# An antibody Fv against an HPt domain-containing protein

The target is an HPt domain-containing protein from Desulfotalea psychrophila.

Target sequence: MWWIGDIYYILKGDTMCEEVSRTCIKKHLLEQFGLEEAQIDALIPRFCTAMIQNQQELDTAIASAVMADIARAAHKIKGALLNLGLQGAGDCALTIEQAAKQESVSFDFSGVSGKLAEILRPLQQ

Starting Fv, with heavy chain (HC) and light chain (LC) each numbered sequentially: VH: QVQLQESGPGLVKPSETLSLTCAVSGYSIESFDSLGWIRQPPGKGLEWIGSINFLRNPYYNPSLKSRVTISVDTSKNQFSLKLSSVTAADTAVYYCAGKEFFSGGLPNWGQGTLVTVSS VL: QSVLTQPPSVSAAPGQKVTISCSGSSSNIGLGRVSWYQQLPGTAPKKLIYDNDMRPSGIPDRFSGSKSGTSATLGITGLQTGDEADYYCGTVDSNGRWVFGGGTKLEIK

Structure prediction before any mutation:
């Protein structure tokens, strides 16, 4: 169940989306949070816009090669993805976050971020 | 850079209503998950006053509940606190705070404004 | 009386390390993400740690956070005299209320 504030909705994964789409996000939010359809319709574009910004922040951090910045940006987009029910994309962001926290110089940050961007492309119209 | 700035009268008379406004800059107020007010009496700890989520559902500290109103003015990118029937016990530094969507933890804070309740 | 329990004070010498505990319950720390704030005298609280263990940009890595069960811990290594401050933990509980610890005064002797 989604609680007001962001404590609870990252713990709920029972109906996570297998496919990345605005329709799947809507279905997840309807099932998990008991919001009205009109409220969710108003939220979806805002969430997608915020997620695009988060991805741009991640790409900027990767270009800087500062591991702490990469970890922070990956952490942020991972939280957003999991809360929207996008488990596969969230797991992809988690691998970036973990590699940055471990300061892995051999991890292909740009390549994995590019794969994440490809996974998320259907959220753009 | 997101900035929050409190404003309002620094002196309020007992029994009157304390009224503060928080102006948000560098970020749309509609992008916050939650907006809230916290206070700190001189020499004491932090006390949450209340918050309002992006669906405009308010949450108030039970000890203050009947006296607190929080509202949002999206067109001005501001939100406000009204605390009615103040006494000397309401003298404190008042902080506004906003928590972004999908970010964890407690929110970013303003710098605070001292409000003194005195005759 | 704060919802989250912190020791009233801790002390250590420069260069040493300390930990500051924050004890809650399953309805707050057990479910929520913990933040830590530093309050220097006469200033607003400054966020040191968010999401249990994440450092904001500009916070040195000698500050660390962790969470286990219903408790959270702030760690500070390489203590400097400028670290003398009040430290607060906070989270959001299952009812959407923002809850704080009572604060811990760090003294550098």
């Amino acid at each position: 169940m989604w609680w007001i504030g962001d404590i609870y909705y990252i713990l709920k994964g029972d109906t996570m989306c297998e496919e990345v789409s605005r329709t799947c996000i809507k279905k997840h939010l309807l099932e998990q949070f008991g919001l009205e359809e009109a409220q969710i319709d108003a939220l979806i574009p805002r969430f997608c816009t915020a997620m695009i910004q988060n991805q741009q922040e991640l790409d900027t951090a990767i270009a800087s090669a500062v591991m702490a910045d990469i970890a922070r940006a990956a952490h942020k987009i991972k939280g957003a993805l999991l809360n929207l029910g996008l488990q596969g994309a969230g797991d992809c962001a988690l691998t970036i976050e973990q590699a940055a926290k471990q300061e892995s110089v051999s991890f292909d940050f740009s390549g994995v971020s590019g794969k994440l961007a490809e996974i998320l492309r259907p959220l753009q119209q | 850079q997101v900035q929050l700035q409190e404003s309002g009268p620094g002196l309020v008379k007992p029994s009157e209503t304390l009224s503060l406004t928080c102006a948000v800059s560098g970020y749309s107020i509609e992008s916050f998950d939650s907006l809230g007010w916290i206070r700190q009496p001189p020499g004491k700890g932090l006390e949450w006053i209340g918050s309002i989520n992006f669906l405009r559902n308010p949450y108030y500290n039970p000890s203050l509940k009947s006296r607190v109103t929080i509202s949002v003015d999206t067109s001005k990118n501001q939100f406000s606190l009204k605390l009615s029937s103040v006494t000397a016990a309401d003298t404190a530094v008042y902080y506004c705070a906003g928590k972004e969507f999908f970010s964890g933890g407690l929110p970013n804070w303003g710098q605070g404004t001292l409000v003194t309740v005195s005759s | 009386q704060s919802v989250l329990t912190q020791p009233p004070s801790v002390s250590a010498a420069p260069g040493q390390k300390v930990t500051i505990s924050c004890s809650g319950s399953s309805s707050n720390i057990g479910l929520g993400r913990v933040s830590w704030y530093q309050q220097l005298p006469g200033t607003a609280p400054k966020k040191l740690i968010y999401d249990n263990d994440m450092r904001p940009s500009g916070i040195p890595d000698r500050f660390s956070g962790s969470k286990s069960g219903t408790s959270a811990t702030l760690g500070i290594t390489g203590l400097q005299t400028g670290d003398e401050a009040d430290y607060y933990c906070g989270t959001v509980d299952s009812n959407g209320r923002w809850v704080f610890g009572g604060g811990t005064k760090l003294e550098i002797k």

All structures here are predicted, and every binding outcome is computed from their interfaces rather than measured.

## The light chain near Arg72 and His75

The first trial is LC Y50L/S57T. Framework residue Tyr50 grazes the target's Arg72 and His75, and Ser57 in CDR-L2 grazes Arg72. Computed binding falls sharply, and the starting design remains the incumbent, the best so far. The variant cannot be placed reliably on the target, and the loss cannot be assigned to either mutation.

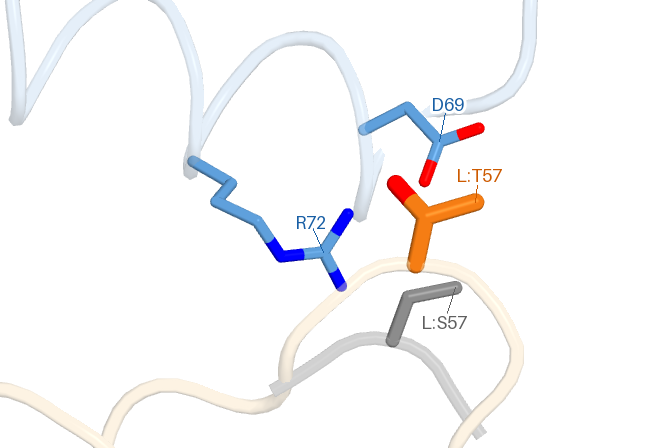
LC S57T near target Asp69 and Arg72, with the old side chain gray, the new one orange and target residues blue. The close-ups each come from a single predicted structure, whose polar contacts are dashed; a bond that most other predictions lack is treated as absent in the text.

LC M54H replaces a CDR-L2 methionine that rests against target Arg72, His75 and Lys101. It is expected to reduce affinity greatly. No dependable complex emerges, but a flexible, nonpolar methionine plausibly fits along these basic side chains better than a rigid, polar ring.

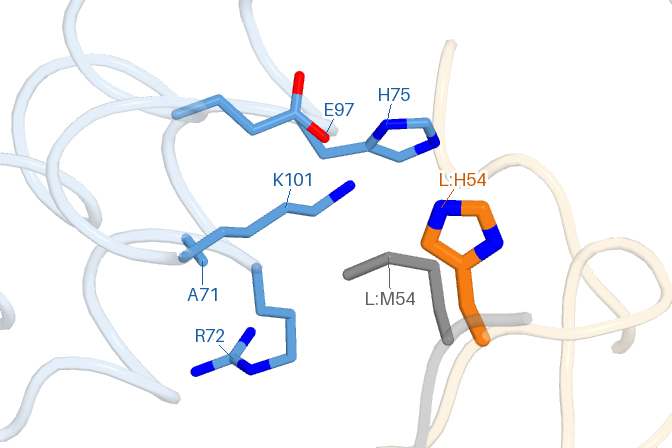
LC M54H with target Arg72, His75 and Lys101.

In HC K99R/LC D51H, the original HC Lys99 forms a salt bridge with target Asp6, while LC Asp51 lies against target His75 and hydrogen-bonds to it. Computed binding drops steeply, leaving the binding mode uncertain. Arginine preserves lysine's charge whereas histidine removes aspartate's, which makes D51H the likelier cause, though this trial cannot separate them.

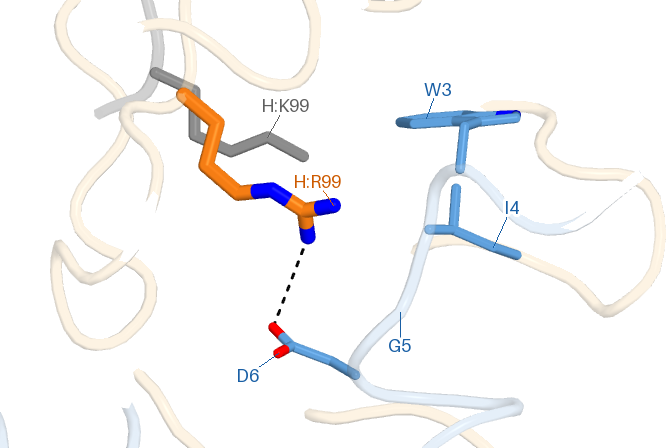
HC K99R with target Trp3, Ile4, Gly5 and Asp6.

HC Y59D/LC Y50H alters two tyrosines: HC Tyr59 has no persistent target contact, and LC Tyr50 brushes Arg72 and His75. A large reduction in affinity is expected, again without a trustworthy pose. Both variants lacking LC Tyr50 fare badly, suggesting that its ring supports the binding site, although each carries a second mutation.

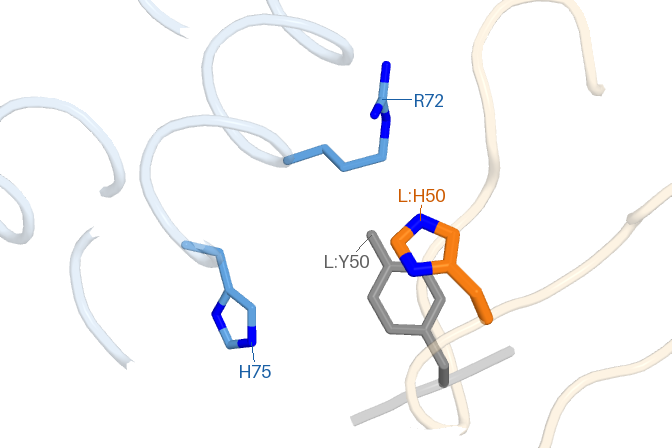
LC Y50H with target Arg72 and His75.

Next comes LC R55E/S94H. Arg55 hydrogen-bonds to target Arg72 through the backbone, while Ser94 in CDR-L3 makes no stable contact. Computed binding goes down. Glu55 keeps the backbone bond and His94 grazes target Tyr8, but the pose moves and LC Met54 loses contact with Lys101. That disturbance may explain the decline.

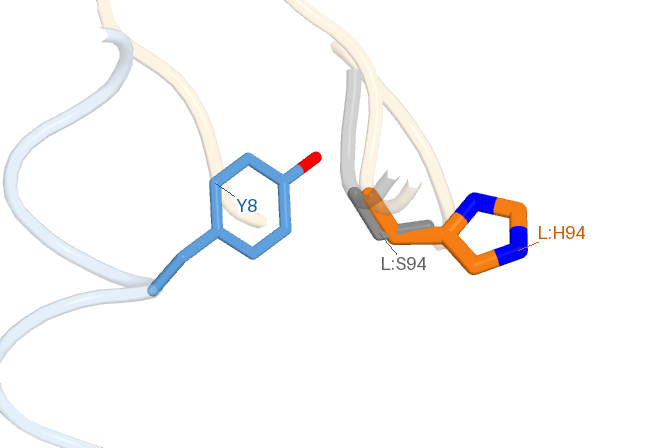
LC S94H near target Tyr8, with the old binder superimposed on the new pose.

## Heavy-chain loops and nonpolar surfaces

HC Y59V/S103G changes residues in CDR-H2 and CDR-H3, neither of which touches the target consistently. Computed binding goes up, and this variant becomes the incumbent. Val59 still makes no steady contact, Gly103 brushes target Lys76, and the salt bridge from HC Glu100 to Lys76 disappears. These contacts do not explain the gain; glycine may let the loop settle more comfortably, but neither mutation is tested alone.

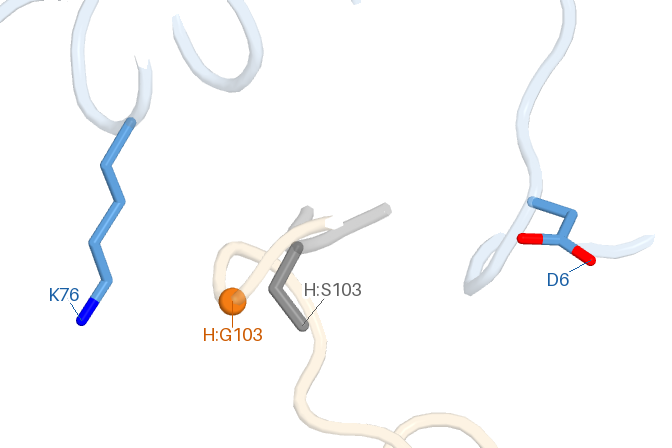
HC S103G with target Asp6 and Lys76.

HC L55F enlarges a CDR-H2 leucine that sits against target Leu35. Computed binding holds about level, so leucine stays. In a shifted pose, the phenylalanine reaches target Phe33 as well as Leu35. This nonpolar patch apparently accepts either side chain without rewarding the larger one.

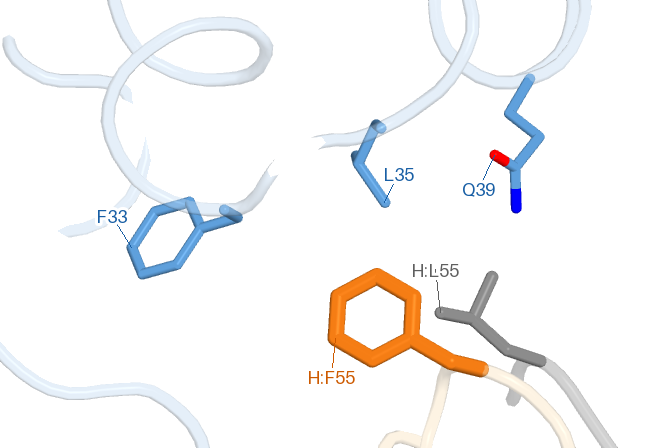
HC L55F with target Phe33, Leu35 and Gln39, the old binder overlaid on the new pose.

HC F101L exchanges a CDR-H3 phenylalanine that packs against target Ile4 and Phe47. The mutation is expected to enhance affinity and is carried forward. Leu101 only skims target Leu43, so more extensive packing at this position is not the explanation. A smaller hydrophobic residue may instead leave room for the rest of the loop to seat itself.

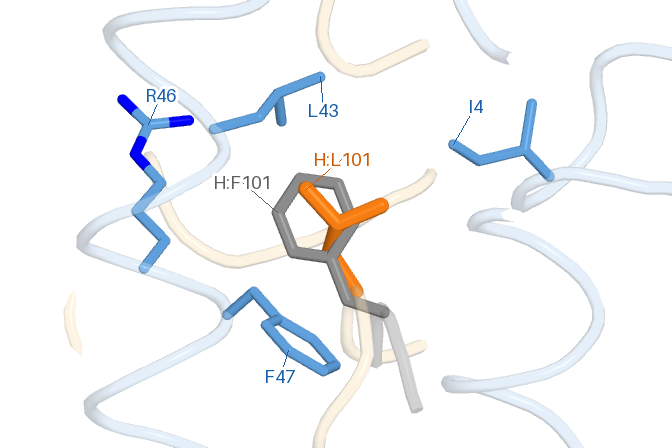
HC F101L with target Ile4, Leu43, Arg46 and Phe47.

## Hydrogen bonds from CDR-L2

LC R55Y revisits the arginine whose backbone bonds to target Arg72. Computed binding declines. The bond survives, and HC Phe102 even gains contact with target Met51, so the contacts offer no clear cause. Since the Glu55 variant also loses ground with this bond intact, the arginine side chain may help indirectly, perhaps by shaping the loop.

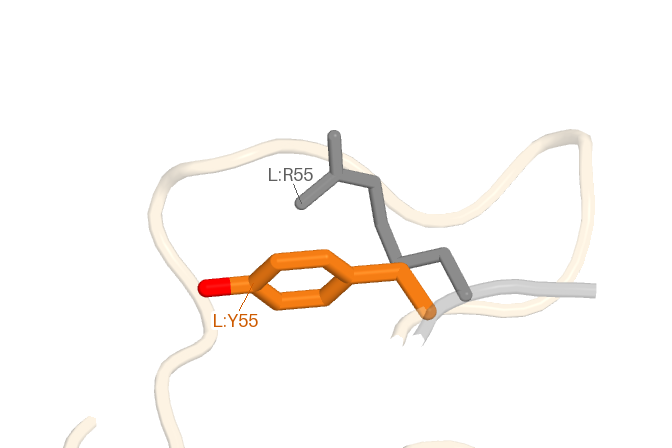
LC R55Y, with no target residue near enough to be drawn.

LC D51N converts the aspartate that hydrogen-bonds to target His75 into its neutral amide. Predicted affinity is much reduced. Asn51 holds no lasting contact, the pose shifts, and LC Met54 leaves Arg72 and His75. New contacts from HC Tyr27, Ser31 and Phe54 to target Gln53, Ala50 and Arg46, respectively, do not compensate. Because asparagine is nearly the same size, the charged carboxylate seems to be what anchors this loop.

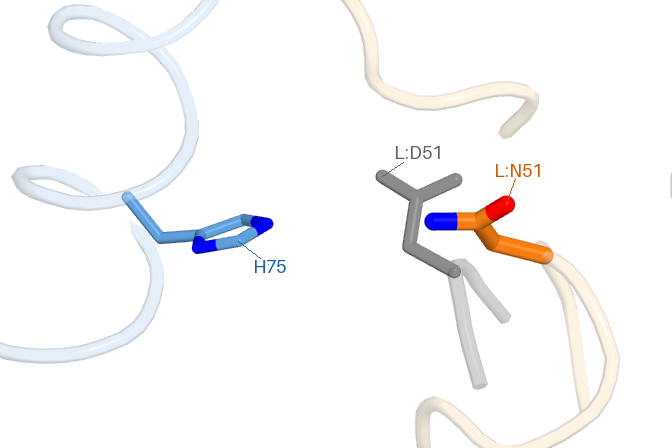
LC D51N with target His75.

## Around Arg46, Asp6 and His75

In HC S31D/G104S, Ser31 of CDR-H1 starts without a regular partner, and Gly104 of CDR-H3 lightly touches target Lys76. Computed binding is essentially unchanged, and the incumbent stands. Asp31 packs against target Arg46 and forms a salt bridge with it, while Ser104 still grazes Lys76. However, HC Glu30 loses its backbone hydrogen bond to Arg46, so one interaction may simply replace another.

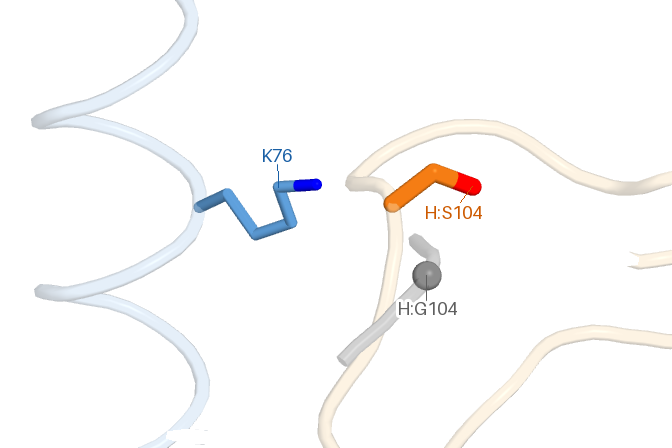
HC G104S with target Lys76.

HC S34Y replaces a serine that contacts and hydrogen-bonds to target Asp6. Little change in affinity is expected, and serine is retained. The pose adjusts, with Tyr34 lying against Asp6 but lacking the hydrogen bond. The larger contact surface of the ring may offset that loss.

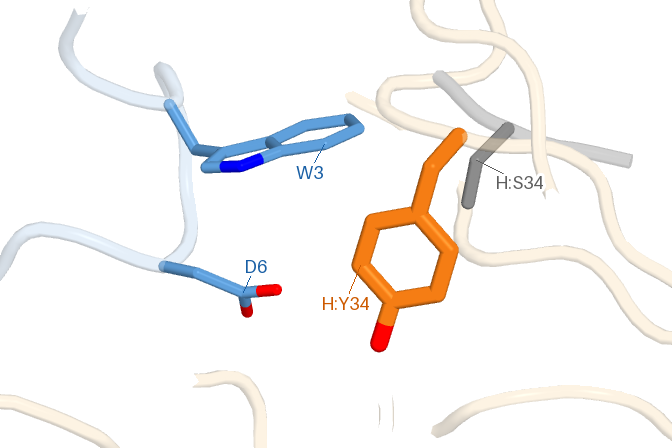
HC S34Y with target Trp3 and Asp6, the old binder aligned to the new pose.

LC D51L puts a hydrocarbon side chain in place of the aspartate bonded to target His75. Computed binding plunges, and no reliable pose is found. Leucine offers neither charge nor a side-chain hydrogen bond. Together with the asparagine and histidine variants, it points to a need for negative charge here.

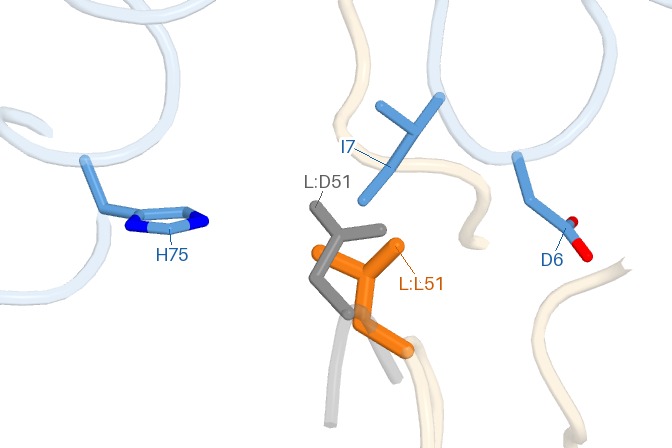
LC D51L with target Asp6, Ile7 and His75.

## Where the loops meet the helices and N-terminal segment

HC F102Y/G104Y with LC W98Y introduces three tyrosines. HC Phe102 nestles among target Leu43, Phe47, Ala80 and Leu84, HC Gly104 brushes Lys76, and LC Trp98 hydrogen-bonds to Asp6. The combination is expected to reduce affinity.

In the altered pose, Tyr102 lies against Arg46, Phe47 and Ala50, Tyr104 meets His75, Lys78 and Gly79, and Tyr98 only grazes Asp6. HC Asp33 gains contact with Ile4, and LC Asp53 forms a salt bridge with Lys101. A hydroxyl may suit Phe102's nonpolar site poorly, but the bulk at HC 104 or the lost tryptophan bond could equally be responsible.

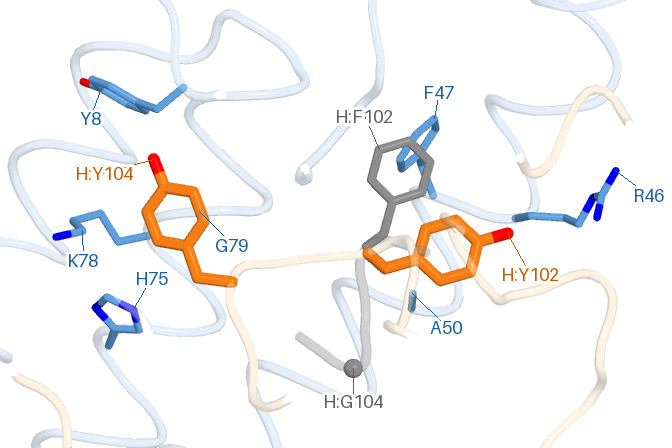
HC F102Y/G104Y with target Arg46, Phe47, Ala50, His75, Lys78 and Gly79.

HC E30Q/D33R removes two negative charges from CDR-H1. Glu30 makes a salt bridge and a backbone hydrogen bond with target Arg46. Asp33 rests on target Gly5 and bonds to the backbone of Asp6, despite their like charges. Computed binding goes down heavily.

Gln30 retains only the backbone bond. Arg33 stays on Gly5 and trades its bond to the Asp6 backbone for a salt bridge, while LC Leu31 gains a backbone hydrogen bond with Tyr8. The new charge pair looks attractive, but the lost Arg46 bridge, the lost Asp6 backbone bond or both probably matter more.

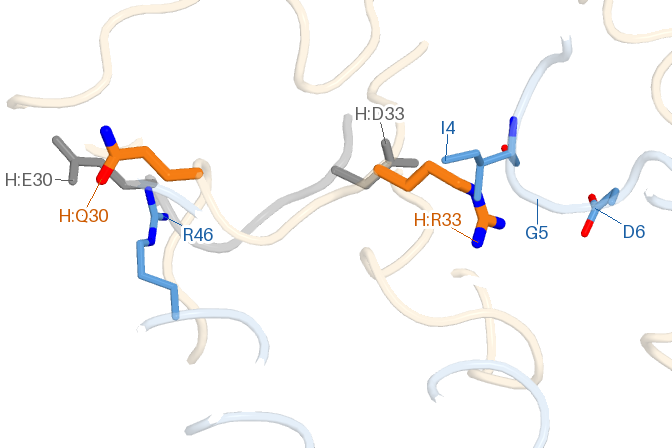
HC E30Q/D33R with target Ile4, Gly5, Asp6 and Arg46.

HC S31D/L106G with LC R33Y changes both chains. HC Ser31 and Leu106 have no sustained target contact. LC Arg33, which bridged to Asp6 in the starting design, now only brushes His75. Computed binding rises, making this the incumbent.

Asp31 forms a salt bridge with Arg46, again as HC Glu30 loses its backbone bond there. Gly106 has no steady partner, Tyr33 grazes Gly5 and Asp6, and LC Asp53 gains a salt bridge with Lys101. Better charge pairing may contribute, but S31D brought no net gain alongside G104S, and no single mutation can be credited.

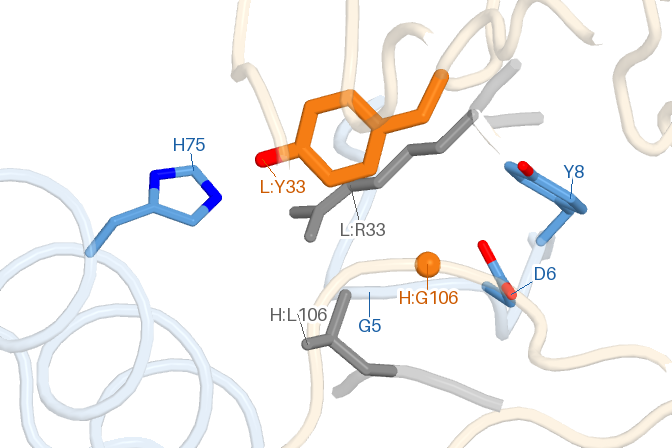
LC R33Y and HC L106G with target Gly5, Asp6, Tyr8 and His75.

## The resulting interface

The best design overall carries HC S31D/Y59V/F101L/S103G/L106G and LC R33Y. Its computed binding is far above that of the starting Fv, and its interface is predicted with confidence.

Final sequence: VH: QVQLQESGPGLVKPSETLSLTCAVSGYSIEDFDSLGWIRQPPGKGLEWIGSINFLRNPVYNPSLKSRVTISVDTSKNQFSLKLSSVTAADTAVYYCAGKELFGGGGPNWGQGTLVTVSS VL: QSVLTQPPSVSAAPGQKVTISCSGSSSNIGLGYVSWYQQLPGTAPKKLIYDNDMRPSGIPDRFSGSKSGTSATLGITGLQTGDEADYYCGTVDSNGRWVFGGGTKLEIK

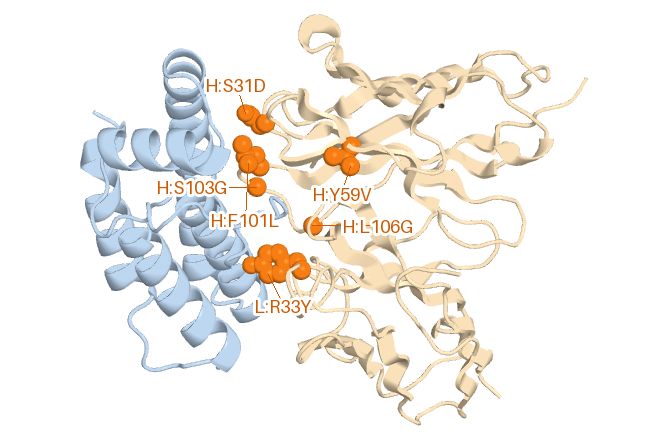
The complete final complex, with the target pale blue, the binder pale orange and side chains that differ from the start as orange spheres.

## What the target wants

The predictions most clearly favor keeping CDR-L2 intact against target Arg72, His75 and Lys101. LC Asp51 supplies a carboxylate to His75, Met54 provides flexible packing, and Asp53 pairs with Lys101. LC Arg55 is preferred although its bond runs through the backbone, and Tyr50 is probably worth preserving.

On the heavy chain, they favor acidic residues at 30 and 31 facing target Arg46, and Asp33 bonded to the Asp6 backbone, with Lys99 alongside Asp6. Nonpolar contact comes from HC Phe102 on Leu43, Phe47, Ala50 and Ala80, HC Phe54 on Ile7 and Phe33, and HC Leu55 on Leu35. LC Leu31 holds the target's N-terminus at Met1 and Trp3. Within CDR-H3, leucine is preferred to phenylalanine at 101, and glycines at 103 and 106 belong to favorable combinations.

The changes to avoid are neutralizing LC Asp51, putting histidine at LC 54, and stripping CDR-H1 of its acidic residues. Extra aromatic bulk in the heavy-chain loops brings no predicted benefit in these trials, and a new salt bridge does not by itself raise computed binding.